How do you grip the edge of a beta strand? Its backbone offers hydrogen bonds, and the side chains around it mix charged, polar and greasy groups, so a binder has to displace water while suiting them all. That is the problem posed by this target, a tail protein from a viral metagenome.

Target sequence: MKDFINAIAMLWRRQRYVSLTGSGIICKTPGYLVYAHMIGTFAETSTVAVHDGENSNEEKIVDLKAYYSGADHFVPSLPVPFQRGLYAGFGATATSFTAVIITRRE

The starting design, an 89-residue minibinder: SPSDFDLELVFVLGDVVLSYVIYEENGEYVSEASMTDREDESKKIPVTIIEEKFEGTTLTAYVRVDETGQIYEIDYNGLENSISARLVQ

Computed backbone of the complex, before any changes:
Amino acid sequence: MKDFINAIAMLWRRQRYVSLTGSGIICKTPGYLVYAHMIGTFAETSTVAVHDGENSNEEKIVDLKAYYSGADHFVPSLPVPFQRGLYAGFGATATSFTAVIITRRE
Amino acid sequence: SPSDFDLELVFVLGDVVLSYVIYEENGEYVSEASMTDREDESKKIPVTIIEEKFEGTTLTAYVRVDETGQIYEIDYNGLENSISARLVQ
């Protein structure tokens, strides 16, 4: 375990990986979005919108779109802050969505 | 889950949320798994880590649902920023 933790320590401490297969809350506290990706479905174009907040009516900060079985990635040059929480809204069925976040303590 | 963790993986799996966390306690690394109802976080579903494999930047863990005997395989790849969880039994 120590060698594994040391090997991944190139990433920021307190990274949380959250995987969704449908719309939902990623995180209920402020933090930073480090990375996200989606994988589309075989049969259609898929979309995922990421919101600062707890639902799809709040400020949208990322749009992802994958054609058929394709993928889309969000790789910002600096972590993107979110002030309220993080929510993923699926516009069509995606096979998977993953977010990598840094959460604030407490 | 602990507020001072080294790695946390969260899987929303239909009606449940499976979490796996590594943190430091008393100078040692500790791993924990938990499962809750997706709609009610206070509804805990007891689980047990039955096996863990750490290789380079990868992790494979097996987590049993104590009541049903179902086993989930958790995979983490730090180089690809990928996680997965799948029912294997």
């Amino acid at each position: 375990m120590k060698d594994f933790i040391n090997a991944i320590a190139m990433l920021w401490r307190r990274q949380r990986y959250v995987s969704l297969t449908g719309s939902g809350i990623i995180c209920k506290t402020p933090g930073y979005l480090v990375y996200a990706h989606m994988i589309g479905t075989f049969a259609e174009t898929s979309t995922v919108a990421v919101h600062d907040g707890e639902n799809s009516n709040e400020e949208k900060i990322v749009d992802l779109k994958a054609y058929y079985s394709g993928a889309d990635h969000f790789v910002p040059s600096l972590p993107v802050p979110f002030q309220r929480g993080l929510y993923a809204g699926f516009g069509a069925t995606a096979t998977s969505f993953t977010a990598v976040i840094i959460t604030r303590r407490e | 889950s602990p507020s001072d963790f080294d790695l946390e993986l969260v899987f929303v799996l239909g009606d449940v949320v499976l979490s796996y966390v590594i943190y430091e306690e008393n100078g040692e690394y500790v791993s924990e798994a938990s499962m809750t109802d997706r709609e009610d976080e206070s509804k805990k579903i007891p689980v047990t880590i039955i096996e863990e494999k750490f290789e380079g930047t990868t992790l494979t863990a097996y987590v049993r649902v104590d009541e049903t005997g179902q086993i989930y395989e958790i995979d983490y790849n730090g180089l690809e920023n990928s996680i997965s969880a799948r029912l294997v039994q």

All structures and binding effects here are computed predictions, and experiments might tell a different story.

At the start, the binder's first strand pairs with the backbone of target Y17 and S19, while other binder side chains cover target M1, F4, I5 and I8.

## Step 1: Positions 5, 12 and 54

Changing F to Y at position 5, V to Q at position 12 and F to R at position 54 raises predicted affinity. In the binder's opening loop, Y5 keeps its predecessor's contact with target R14 and adds hydrogen bonds to R14, R16 and T103. Binder Q12 preserves the backbone pairing with target S19, while R54 gives up the packing against target M1 and F4. The new polar contacts may outweigh that loss. All three mutations carry forward.

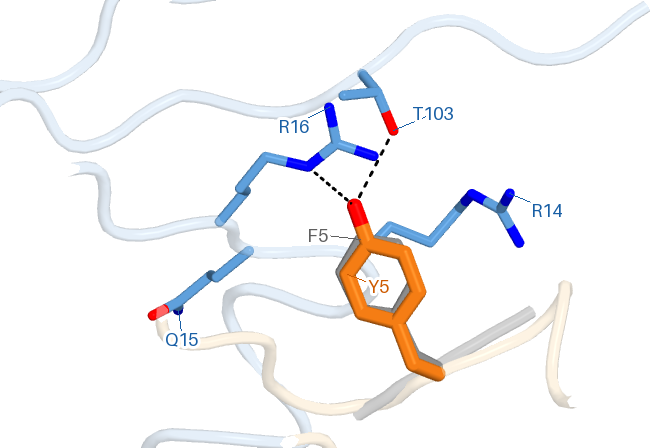
F to Y at position 5, with the old side chain gray, the new one orange, and target R14, Q15, R16 and T103 blue. Only one of the repeated predictions is pictured each time, with dashes for its possible hydrogen bonds; the text follows the consensus of the predictions, so the two can differ.

## Step 2: Positions 8, 80 and 81

Together, E to F at position 8, E to K at position 80 and N to Q at position 81 are expected to hurt badly. No reliable bound structure emerges. Binder E8 had formed a salt bridge with target R16, which phenylalanine cannot do, and binder N81 had hydrogen-bonded to target Y17. Disturbing either could matter.

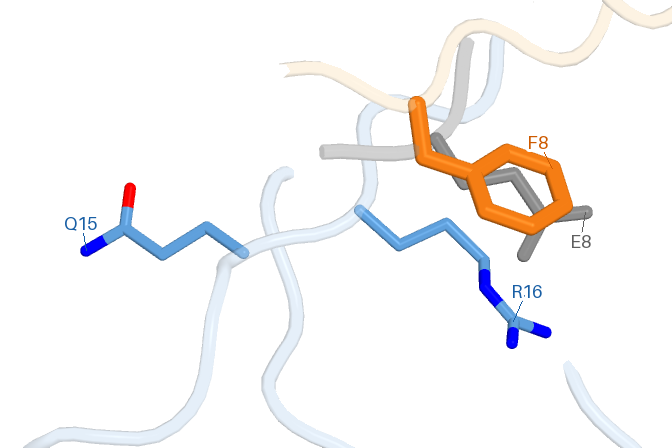
E to F at position 8, beside target Q15 and R16.

## Step 3: Positions 6, 10 and 57

With D to N at position 6, V to I at position 10 and T to M at position 57, the variant outperforms the best design so far in silico. Binder N6 trades a salt bridge to target R13 for backbone hydrogen bonds with R14 and Q15. Binder I10 keeps valine's contacts with target R16 and V18, perhaps filling the space better, and the loop residue M57 reaches target A7 and L11. The credit cannot be divided, and all three are kept.

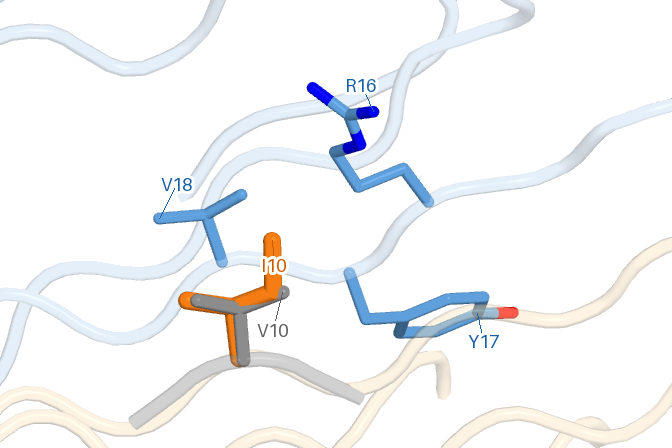
V to I at position 10, against target R16, Y17 and V18.

## Step 4: Positions 8, 10 and 83

The mutations E to D at position 8, I to V at position 10 and I to V at position 83 make predicted affinity fall sharply. Each removes a carbon. Binder D8 retains the salt bridge but loses backbone pairing with target Q15. Neither valine reaches target V18, and binder V83 also lets go of target S19. Side-chain reach seems to matter here.

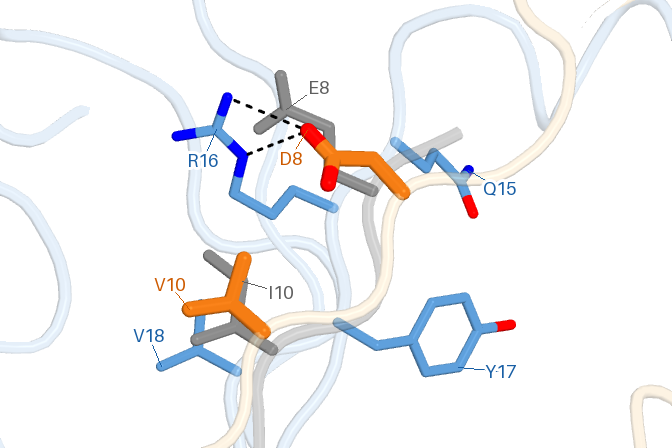
I to V at position 10 and E to D at position 8, along target Q15 to V18.

## Step 5: Positions 10, 80 and 82

A variant with I to Y at position 10, E to M at position 80 and S to P at position 82 greatly underperforms in silico. Binder Y10 keeps the old contacts, and M80 and P82 add packing with target V34, Y35 and H37. However, hydrogen bonds from binder E8 to target Q15 and binder Q12 to target T21 disappear. A bulky ring, or a proline within a strand, may distort the fit.

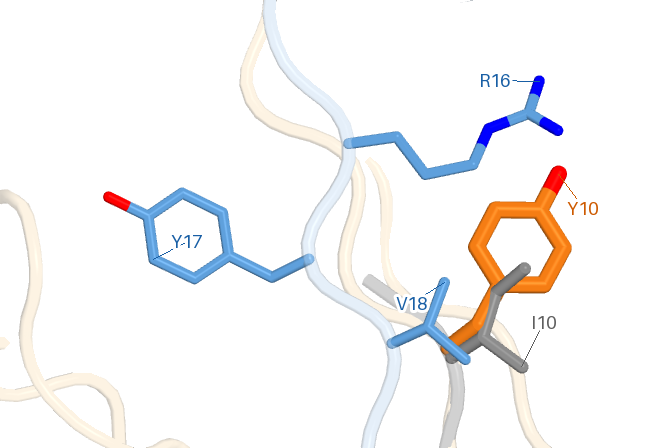
I to Y at position 10, near target R16, Y17 and V18.

## Step 6: Positions 4, 12 and 58

Swapping D to N at position 4, Q to V at position 12 and T to K at position 58 is expected to hurt a great deal. Neutral N4 loses the binder's salt bridge to target R13. In the best design so far, binder Q12 hydrogen-bonds to the target loop at T21 and G22, which valine's hydrocarbon side chain cannot do. Both losses plausibly contribute.

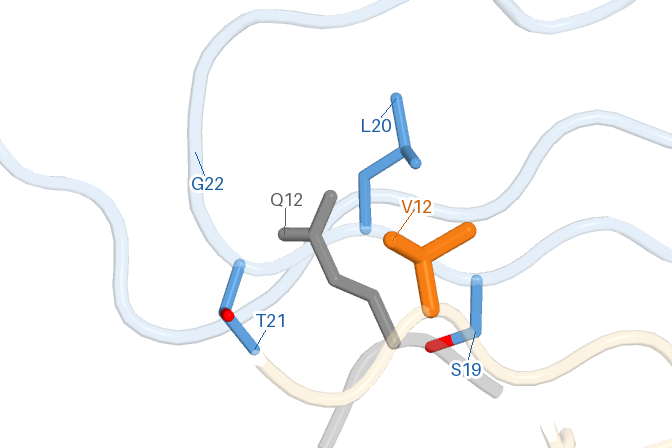
Q to V at position 12, beside target S19 to G22.

## Step 7: Positions 10, 80 and 83

After I to L at position 10, E to K at position 80 and I to T at position 83, predicted affinity falls steeply, and the binder's placement becomes uncertain. Both isoleucines had touched target V18. Leucine branches differently and threonine is smaller and polar, so this hydrophobic patch may loosen.

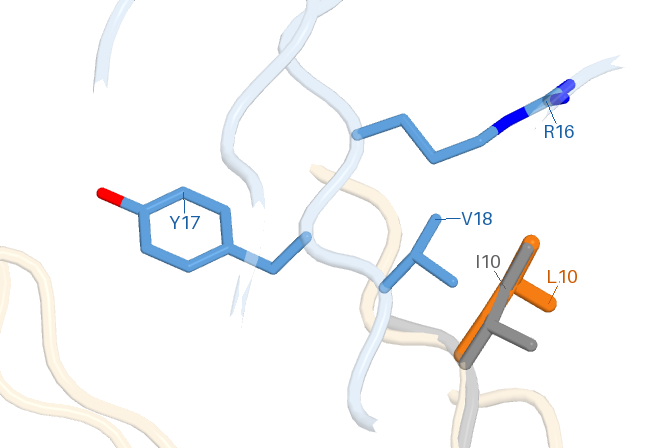
I to L at position 10, with target R16, Y17 and V18.

## Step 8: Positions 4, 5 and 54

The combination of D to Q at position 4, Y to V at position 5 and R to V at position 54 underperforms badly in silico. Binder Q4 forfeits the salt bridge with target R13, and binder V5 only grazes target R14, although the tyrosine had no stable contact at this stage either. Binder V54 rests against target M1 and F4, apparently without compensating.

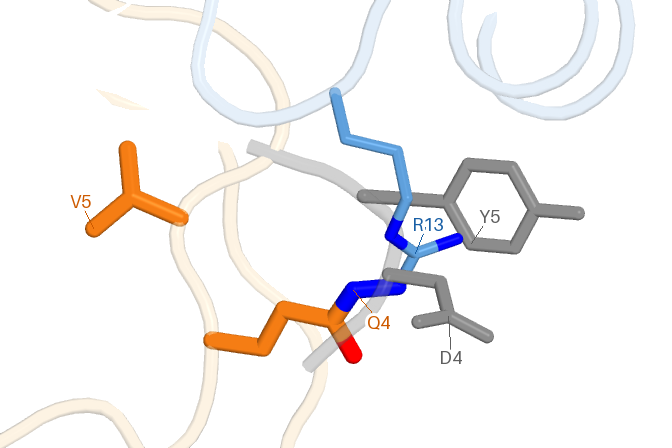
Y to V at position 5 and D to Q at position 4 near target R13, with the old binder superimposed on the new pose.

## Step 9: Positions 5, 8 and 22

Introducing Y to W at position 5, E to K at position 8 and I to V at position 22 is expected to hurt severely. The complex cannot be modelled with confidence. Lysine puts a positive charge where binder E8 paired with target R16, so repulsion is a likely factor, though the larger W5 or the shorter V22 could also play a part.

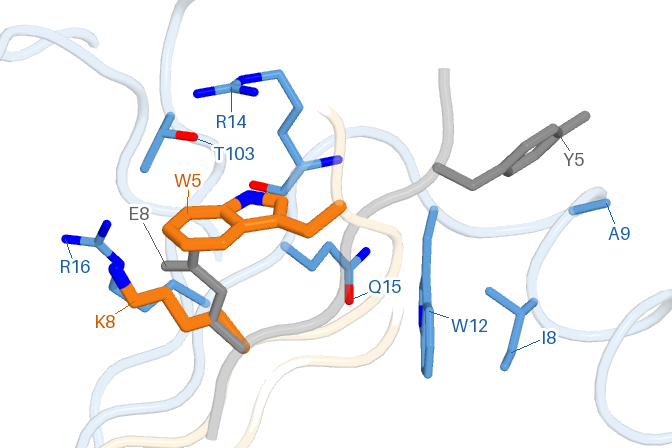
Y to W at position 5 and E to K at position 8, overlaid on the earlier pose near target W12, R14, Q15 and R16.

## Step 10: Positions 6, 12 and 57

With N to D at position 6, Q to Y at position 12 and M to S at position 57, predicted affinity falls a long way. Binder D6 regains its salt bridge to target R13 but drops its backbone bonds. Binder Y12 touches target V18 while losing the bonds to T21 and G22, and the small S57 scarcely reaches target A7. The gains seem a poor exchange.

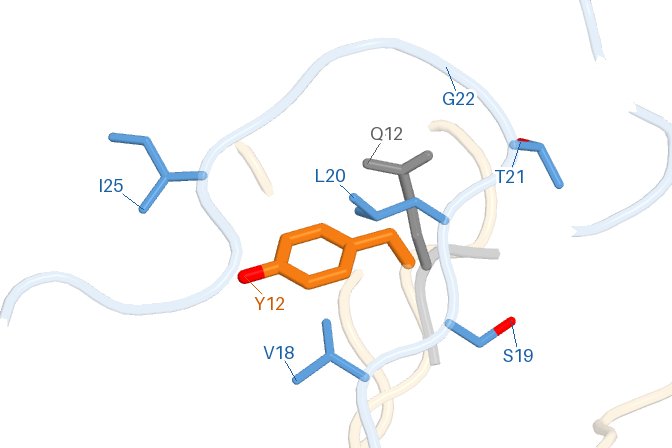
Q to Y at position 12, among target V18, L20, T21 and G22.

## Step 11: Positions 8, 55 and 59

Changing E to M at position 8, E to A at position 55 and L to R at position 59 is expected to hurt greatly, leaving no dependable binding geometry. Methionine cannot form a salt bridge with target R16, and arginine brings a charge to where binder L59 met the ring of target F4. Either mismatch could be responsible.

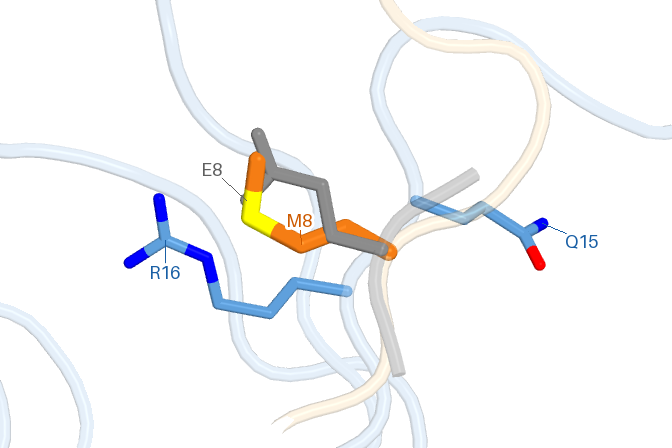
E to M at position 8, overlaid on the earlier pose beside target Q15 and R16.

## Step 12: Positions 41, 59 and 81

The design carrying E to A at position 41, L to V at position 59 and N to T at position 81 underperforms by a wide margin in silico. Binder A41 loses a salt bridge with target K28, and binder V59 no longer holds target F4. Binder T81 lies against target Y17 and Y35 without asparagine's hydrogen bond. The bonds from binder Q12 to the target loop also vanish, so the cost may be spread widely.

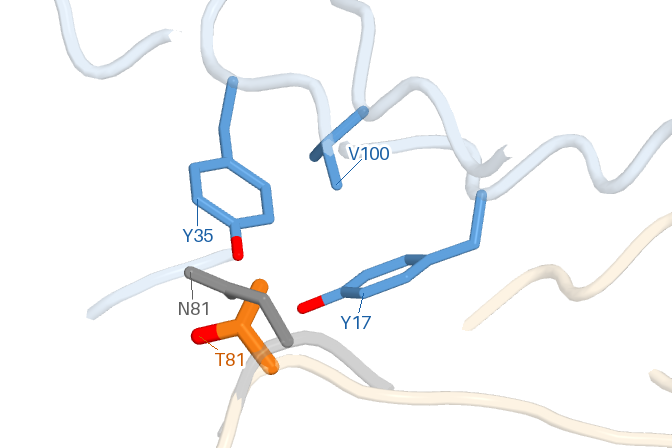
N to T at position 81, near target Y17, Y35 and V100.

## Step 13: Positions 4, 7 and 12

Given D to Y at position 4, L to E at position 7 and Q to F at position 12, predicted affinity falls heavily. With no trustworthy structure, only the old contacts offer clues. The rings replace the binder's polar partners for target R13 and T21, while a charged group replaces the leucine lying on target Y17.

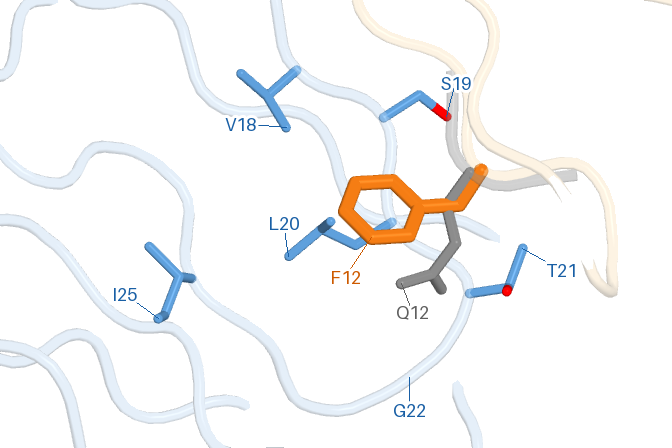
Q to F at position 12, overlaid on the earlier pose near target V18, L20, T21 and G22.

## Step 14: Positions 6, 12 and 54

Combining N to D at position 6, Q to V at position 12 and R to Y at position 54 is expected to hurt substantially. Binder Y54 covers target M1 and F4, but binder D6 and V12 lose hydrogen bonds to target R14, Q15, T21 and G22. Packing near the target's N-terminus appears unable to replace bonds at the ends of the paired strand.

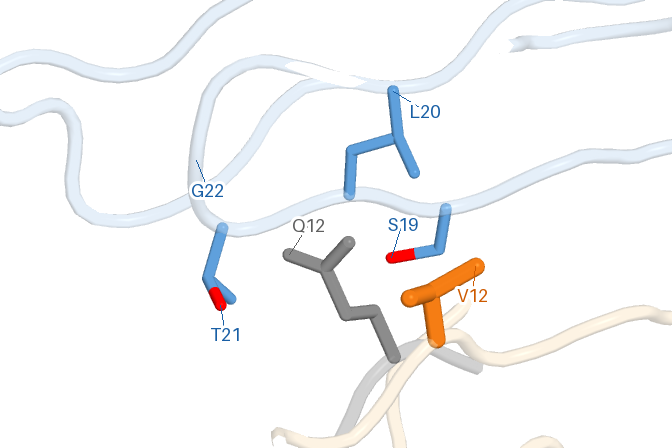
Q to V at position 12, with target S19, L20, T21 and G22.

## Step 15: Positions 54, 58 and 83

With R to K at position 54, T to H at position 58 and I to M at position 83, the binder strongly underperforms in silico and has no convincing docked position. Flexible methionine may fit target Y17, V18 and S19 less well than isoleucine, but the old contacts do not clearly explain so large a drop.

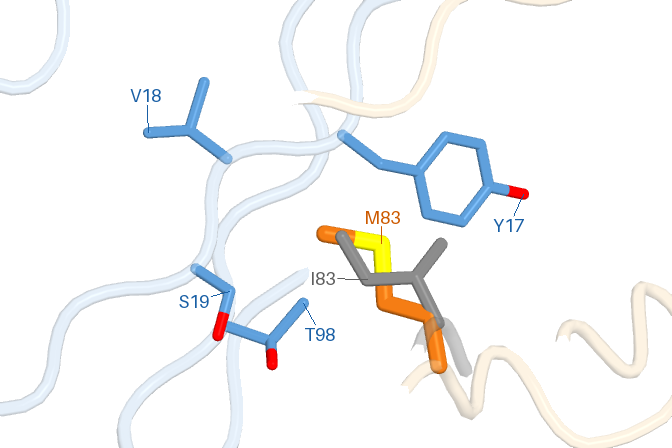
I to M at position 83, beside target Y17, V18, S19 and T98.

## Step 16: Positions 6, 7 and 59

The mutations N to W at position 6, L to Q at position 7 and L to G at position 59 make predicted affinity fall drastically, and the bound arrangement is unresolved. The binder's leucines had contacted target Y17 and F4. Losing them probably costs hydrophobic packing, and glycine may also destabilize its strand.

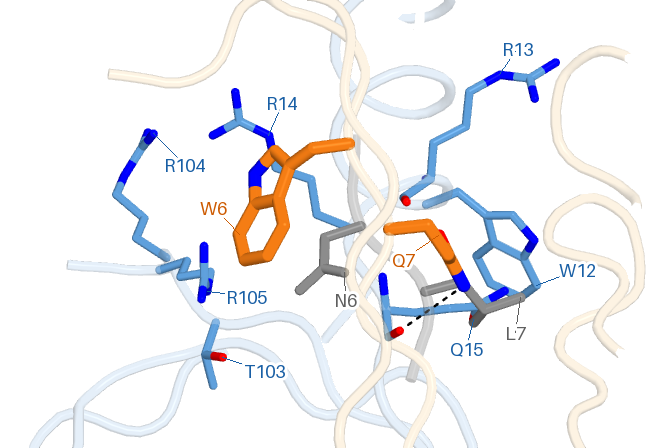
N to W at position 6 and L to Q at position 7, near target W12 to Q15 and T103 to R105.

## Step 17: Positions 3, 58 and 81

Changing S to D at position 3, T to K at position 58 and N to V at position 81 is expected to help. Binder D3 makes a backbone hydrogen bond to target R14, and its charge may suit the nearby arginines. Binder V81 exchanges a hydrogen bond for packing against target Y17, while still touching Y35. Binder K58, also present in step 6, has no lasting contact and may be a passenger. All three are kept.

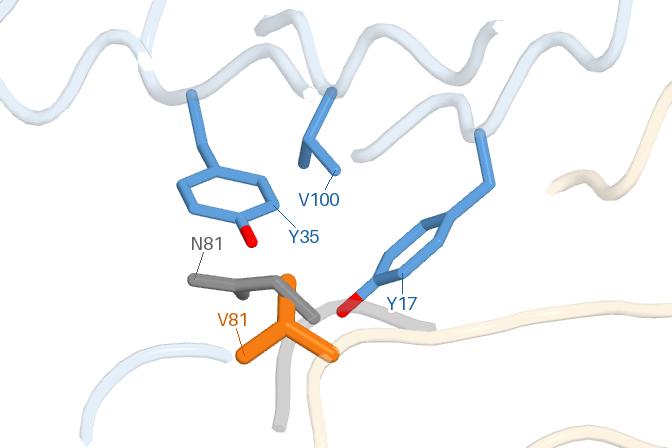
N to V at position 81, against target Y17, Y35 and V100.

## What this target wants

The best design overall combines steps 1, 3 and 17. It far outperforms the start in silico, with a confidently predicted interface.

Final sequence: SPDDYNLELIFQLGDVVLSYVIYEENGEYVSEASMTDREDESKKIPVTIIEEKREGMKLTAYVRVDETGQIYEIDYNGLEVSISARLVQ

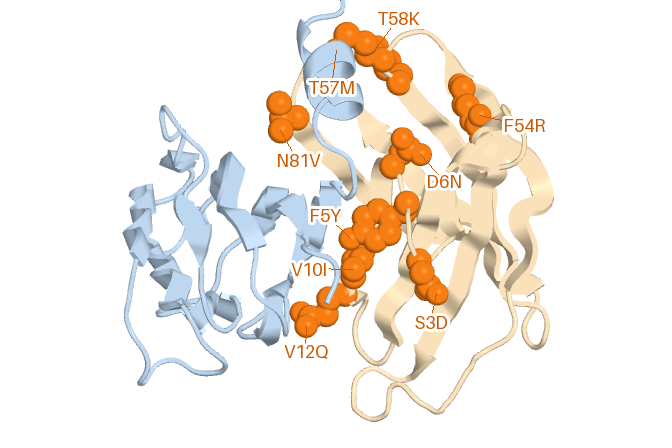
The final complex, with the target pale blue, the binder pale orange and side chains that differ from the start as orange spheres.

The predictions favor a binder strand paired along target Q15 to S19 and secured at both ends. At one end, acidic D3 and D4, with Y5 and N6, engage the arginine-rich region around target R13, R14 and R105. At the other, the amide of binder Q12 suits target T21 and G22. Glutamates at binder positions 8 and 41 answer target R16 and K28, while branched hydrophobic residues (binder L7, L9, I10, V81 and I83) cover target Y17, V18 and Y35.

Because mutations came in groups, rules for single positions remain inferences. Still, the predictions disfavor designs that neutralize binder D4, replace E8, put a hydrophobic or aromatic residue at position 12, make position 7 polar, or swap out I10, L59 or I83. Extra packing at target M1 and F4 does not appear to repay losses along the paired strand.